The surface of ZntR covered by this binder was largely helical, with tyrosine and leucine side chains set among charged and polar ones, and with arginine-bearing strands alongside. ZntR is a zinc-responsive transcriptional regulator from Escherichia coli, and the design was an 86-residue minibinder. Every structure and effect on binding described here was a prediction model's best guess, not a measurement.

Target sequence: MYRIGELAKMAEVTPDTIRYYEKQQMMEHEVRTEGGFRLYTESDLQRLKFIRHARQLGFSLESIRELLSIRIDPEHHTCQESKGIVQERLQEVEARIAELQSMQRSLQRLNDACCGTAHSSVYCSILEALEQGASGVKSGC

Starting binder sequence: HSSSSSSSPSSSLKLAIMRILDRQMNRPMDEFIDAFGGANANGNGDDDGDDEYNENDTPEMRREKRAMYAQGDALQKLYDYYKSLP

This is the structural model for those sequences.
Amino acid sequence: MYRIGELAKMAEVTPDTIRYYEKQQMMEHEVRTEGGFRLYTESDLQRLKFIRHARQLGFSLESIRELLSIRIDPEHHTCQESKGIVQERLQEVEARIAELQSMQRSLQRLNDACCGTAHSSVYCSILEALEQGASGVKSGC
Amino acid sequence: HSSSSSSSPSSSLKLAIMRILDRQMNRPMDEFIDAFGGANANGNGDDDGDDEYNENDTPEMRREKRAMYAQGDALQKLYDYYKSLP
Repeated sequence: MYRIGELAKMAEVTPDTIRYYEKQQMMEHEVRTEGGFRLYTESDLQRLKFIRHARQLGFSLESIRELLSIRIDPEHHTCQESKGIVQERLQEVEARIAELQSMQRSLQRLNDACCGTAHSSVYCSILEALEQGASGVKSGC
Repeated sequence: HSSSSSSSPSSSLKLAIMRILDRQMNRPMDEFIDAFGGANANGNGDDDGDDEYNENDTPEMRREKRAMYAQGDALQKLYDYYKSLP
């Protein structure tokens, strides 16, 4: 059995983080001592580590709740359910990568509009493209 | 018309809204951890009786934590509302 401070140290989080997870119904303490201290089990430590690892991958609170429900009762859930949650997160990451790649291409076109010389028209070309919305980049060279 | 159903185009919009809300629910938690989750390694951890707050919190810190909890709760309720739509 661990007190909240011990649990926090072992999972590399803070007690306030554990309190927040309890507020969000992602963690529960097993019992309280007569002094009112929360007590947690080894299973609670593993649950907390699971939550922390999923947060590091950018899973949302709702996705983590779904993963936890599967983890608690694996005999009534399929591997396809967990895979679906991971696939959804992966699609979000892939969509973000596509957005960043589109931004990279636009910035590359703006950069290429500059010939690398002090031509005033080249400088105006970049500013003009930003004025009109960067999607309409014109080559200065 | 399309707003009366969540099965086709409203299903895609519903999912987009739920993803936005889900992200917004994570922001109060991240701000909470950044603001109050700093490494405070005072021995056996905090004396955490029955309170949902640290006993050493100032009144302002308690108000701020309460506001962040309320924000997360409100976003969760809105998320659950959209999830329940057909």

The first step, N26L/G45L, underperformed the starting design in silico. It placed leucines at a polar position in the binder's first helix and at a loop glycine. Neither design could be placed on the target with confidence, so no contact explained the decline, and the substitutions were dropped.

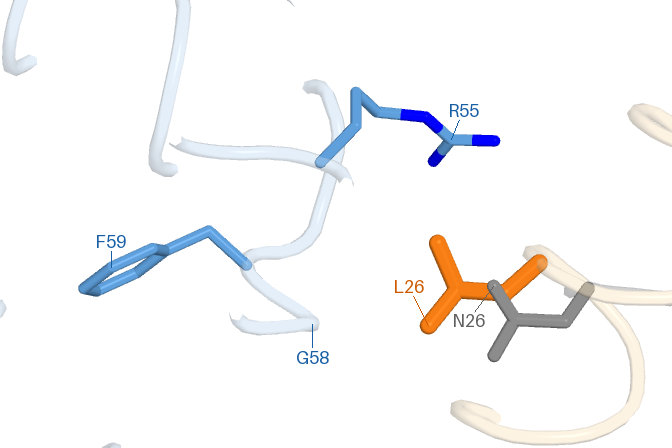
N26L is shown near target R55, G58 and F59, with the old binder laid onto the new pose, the old side chain gray, the new one orange and target residues blue. Here and below, any dashes link polar atoms that lie close in one sampled model; only those that persist from model to model count as bonds in the text.

D48W/D50W/N54E, also made on the starting design, was expected to reduce affinity. Two loop aspartates became bulky aromatics, and a nearby amide became an acid. The binding mode remained uncertain despite the added hydrophobic surface, and the starting design was retained.

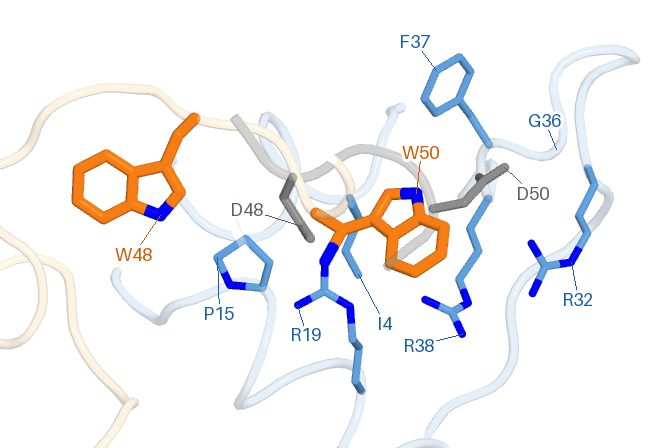
D48W and D50W are shown with target I4, P15, R19, R32, F37 and R38, the old binder overlaid on the new pose.

The next step, E52D/Y79N, underperformed as well and was set aside. It shortened an acidic loop side chain and replaced an aromatic ring in the second helix with a small amide. Without a reliable complex, the loss could not be traced to either change.

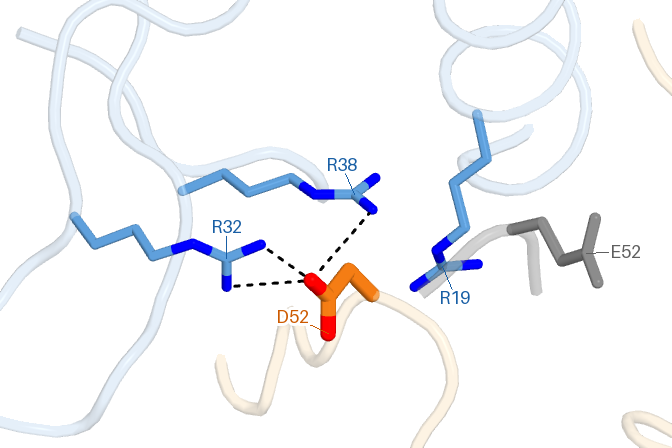
E52D is shown with target R19, R32 and R38, the old binder overlaid on the new pose.

P28A/E52D outperformed the starting design in silico by a wide margin and became the best design so far. A defined binding mode appeared, in which binder D52 formed salt bridges with target K23 and R38, while binder A28 only grazed target Y20. Proline lacks the backbone hydrogen that helices depend on, so its removal may have let the first helix lie properly against the target. That E52D had not sufficed alongside Y79N fitted this reading, although neither substitution was tested alone.

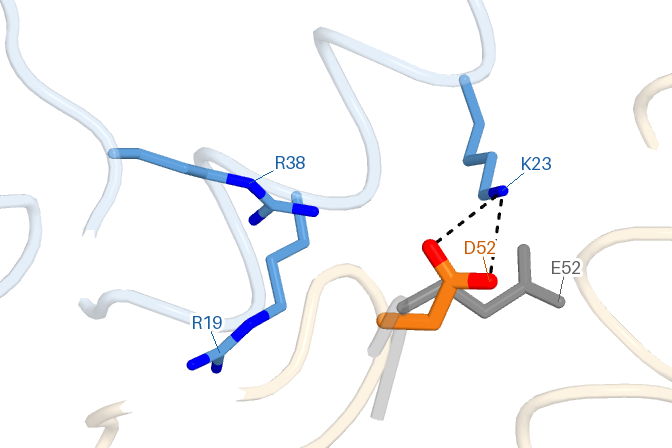
E52D is shown with target R19, K23 and R38.

On that background, N26T/Y69W/Y79F was expected to enhance affinity and was carried forward. Each position kept its partners. In the first helix, T26 lay against target S60 and hydrogen-bonded to the backbone of target L61. In the second, W69 rested on target Y20 and K23, and F79 on target E62. The new contacts arose elsewhere: binder D22 bonded to the backbone of target E62, and binder I33 met target Y21 and R55. The three changes together may have seated the first helix more closely.

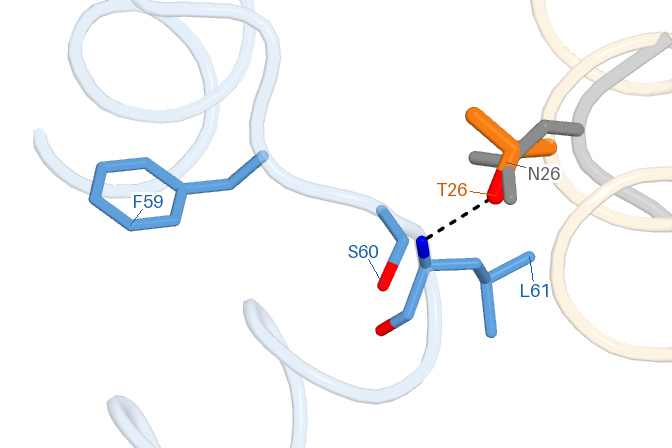
N26T is shown with target F59, S60 and L61.

M18L/R63A/W69Y left predicted affinity about unchanged and was not adopted. Binder positions 18 and 63 had no lasting contact with the target before or after, and Y69 covered target Y20 and K23 as tryptophan had. Either ring therefore seemed adequate there. Added loop contacts, including a salt bridge from binder D46 to target K9, brought no net benefit.

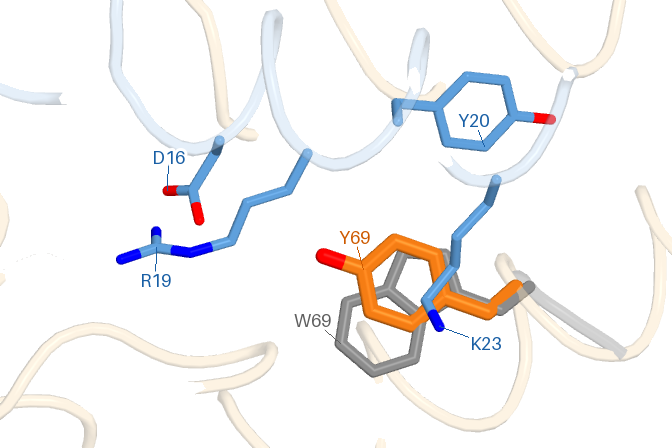
W69Y is shown with target D16, R19, Y20 and K23.

S2P/Q76R outperformed the best design so far in silico and replaced it. Binder position 2 stayed out of the interface. At position 76, glutamine had hydrogen-bonded to target R65, whereas the longer arginine lay across target Q24, Q25 and R65. Binder M25 also reached target L61, the backbone of binder G72 bonded to target Q24, and binder D80 paired with target R65. This broader fit made Q76R the likelier contributor, despite bringing two arginines together, but an indirect effect of S2P could not be excluded.

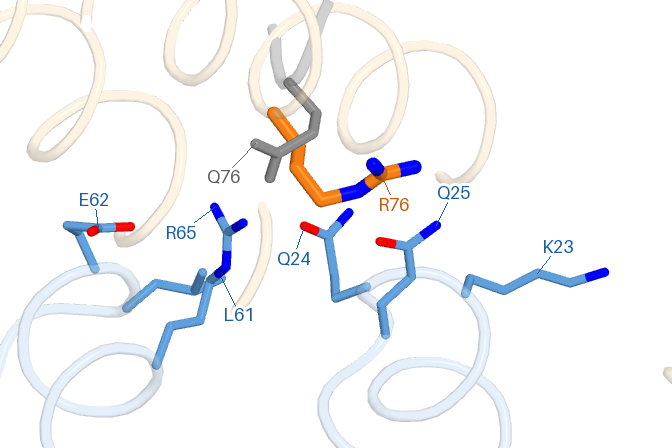
Q76R is shown with target K23, Q24, Q25, L61, E62 and R65.

D52E/W69Y/R76Q was expected to reduce affinity and was discarded. Binder E52 kept the salt bridge to target K23 but lost the one to R38, suggesting that the shorter acid fitted better between these basic groups. Binder Q76 returned to hydrogen bonding with target R65, and the contacts recently gained by binder M25, G72 and D80 disappeared. Because Y69 kept its partners and had been tolerated earlier, positions 52 and 76 were the more plausible sources of the loss.

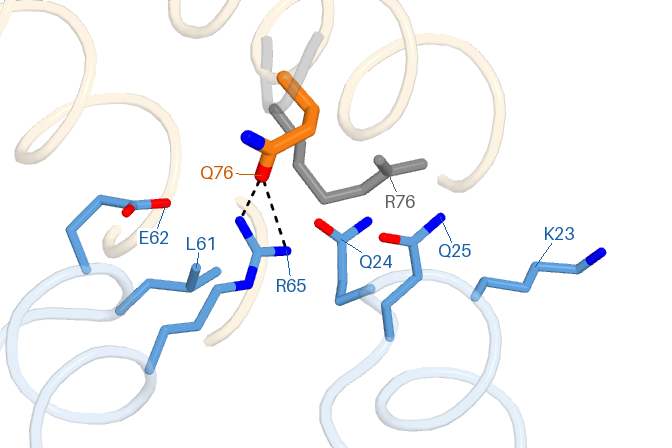
R76Q is shown with target K23, Q24, Q25, L61, E62 and R65.

The step R19H/M29Y/N40Q underperformed slightly in silico and was not kept. Histidine at binder position 19 gave up arginine's salt bridge to target E88, and Q40 lost a marginal contact with target T14. Binder Y29 preserved methionine's packing against target Y20, R55 and L61, adding both packing and a hydrogen bond with Y21. However, binder I33 lost target Y21 and R55, and binder M25 lost target L61. The larger ring may have gained its contacts at its neighbours' expense.

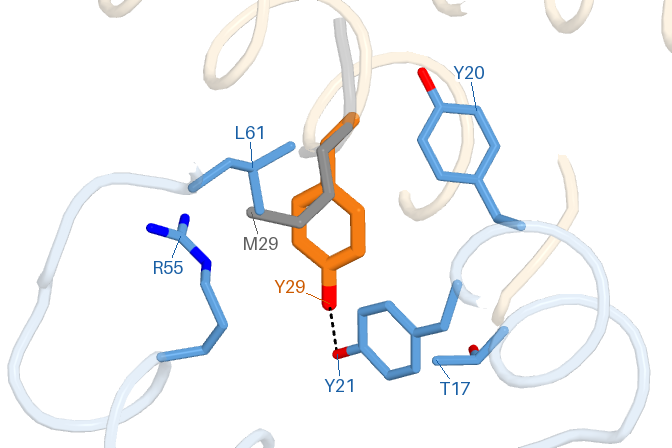
M29Y is shown with target T17, Y20, Y21, R55 and L61.

With R27K/G72Y, affinity was expected to be greatly reduced, and the best design so far stood. Neither residue at binder position 27 engaged the target consistently. Binder G72 had bonded to target Q24 through its backbone, while tyrosine hydrogen-bonded to target Q24 and R65 and pressed against Q24 and L61. Meanwhile binder R76 lost target Q24, and binder N54 lost its hydrogen bonds to target D16 and R19. A large ring where glycine had allowed a close approach probably shifted the wider interface.

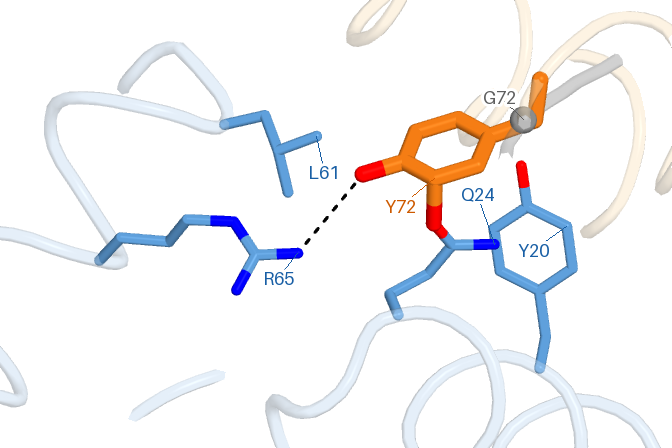
G72Y is shown with target Y20, Q24, L61 and R65.

I33Q/D73L underperformed in silico and was dropped. Binder I33 had nestled against target T17, Y21 and R55; glutamine hydrogen-bonded to T17 and stayed against it, but left the others. Binder M29 also lost target R55, though it gained Y21. Position 73 only brushed target Q24 with either side chain, so the loss of nonpolar packing at position 33 was the more likely cause.

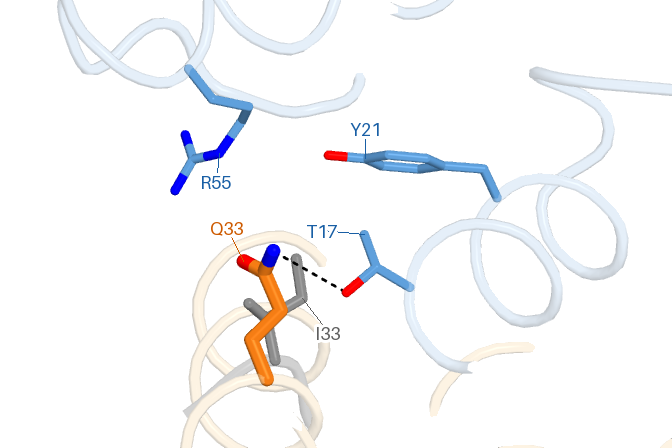
I33Q is shown with target T17, Y21 and R55.

F32Y/D52Y was expected to reduce affinity and was not retained. Binder Y32 stayed against target D16 and Y20 and added a hydrogen bond to D16. Binder Y52 lay along target R19, K23 and R38 and hydrogen-bonded to R38, but aspartate's salt bridges were gone. A neutral ring appeared to be a poor exchange for an acid in this basic patch, although the cost of desolvating the new hydroxyl at position 32 may also have mattered.

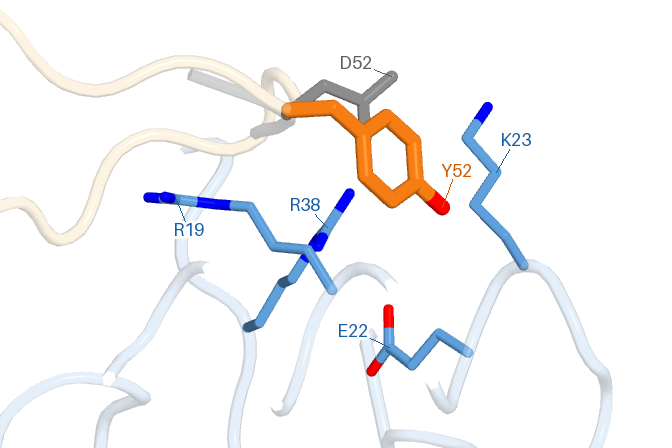
D52Y is shown with target R19, E22, K23 and R38.

D22H/R76Q underperformed severely in silico and was rejected. Binder D22 had hydrogen-bonded to target S60 and the backbone of E62, whereas histidine merely leaned on E62. A small carboxylate suits such a site, where the start of a helix exposes backbone NH groups. Binder Q76 again traded broad packing for a hydrogen bond to target R65, and binder M29 lost target L61. The drop exceeded that of the earlier step containing R76Q, which pointed to D22 without isolating it.

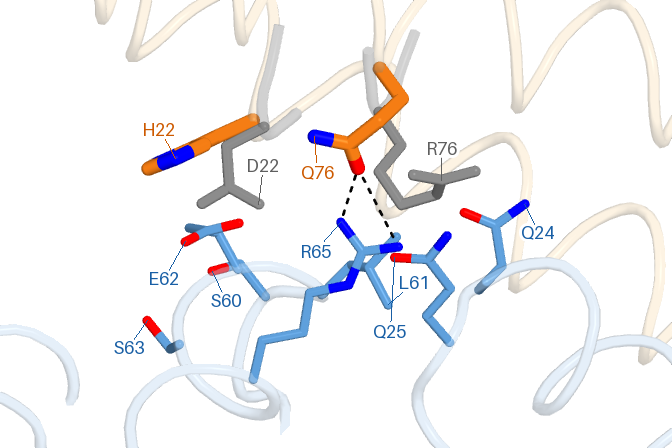
D22H and R76Q are shown with target Q24, Q25, S60, L61, E62 and R65.

D48Y/D73S was expected to reduce affinity and was also left behind. Binder D48 had only skimmed target I4 and F37, and tyrosine settled against F37, while position 73 remained at the edge of target Q24. These local changes did not explain the result. Farther away, binder M25 lost target L61, binder R76 lost target Q24, and the backbone of binder D51 lost its bond to target R19.

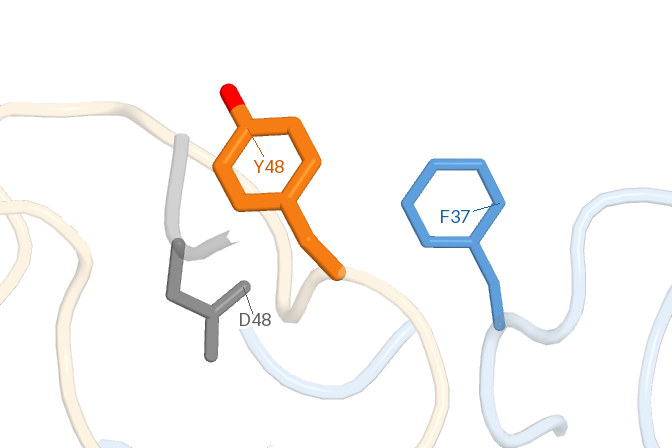
D48Y is shown with target F37, the old binder overlaid on the new pose.

The best design overall carried S2P/N26T/P28A/E52D/Y69W/Q76R/Y79F. It far outperformed the start in silico, and its interface was predicted with confidence.

Final binder sequence: HPSSSSSSPSSSLKLAIMRILDRQMTRAMDEFIDAFGGANANGNGDDDGDDDYNENDTPEMRREKRAMWAQGDALRKLFDYYKSLP

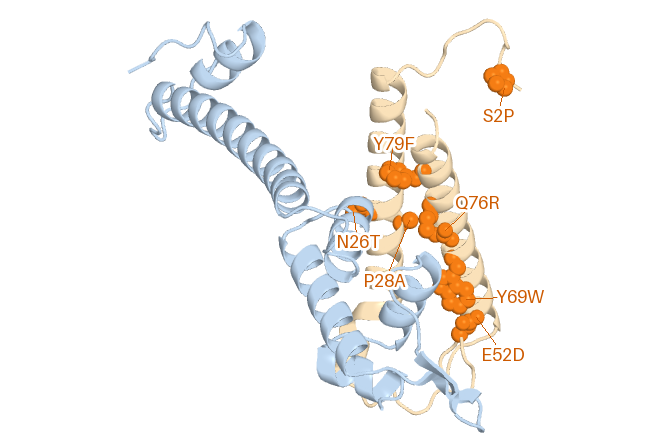
The whole final complex is shown with the target pale blue, the binder pale orange and the side chains that differ from the start as orange spheres.

The predictions, all drawn from combined substitutions, favored two helices and an acidic loop against this target. In the binder's first helix they favored alanine over proline at 28, aspartate at 22 for target S60 and the E62 backbone, and nonpolar side chains at 25, 29, 32 and 33 over the patch around target Y20, Y21, R55 and L61, with binder R19 pairing with target E88. In the loop they favored a short acid at 52 between target K23 and R38. In the second helix they favored tryptophan or tyrosine at 69, glycine at 72, arginine at 76 across target Q24, Q25 and R65, and an aromatic ring at 79 against target E62. They disfavored designs with bulk at 72, histidine at 22, a polar amide at 33, or a longer or neutral residue at 52, even when the replacement made new contacts of its own.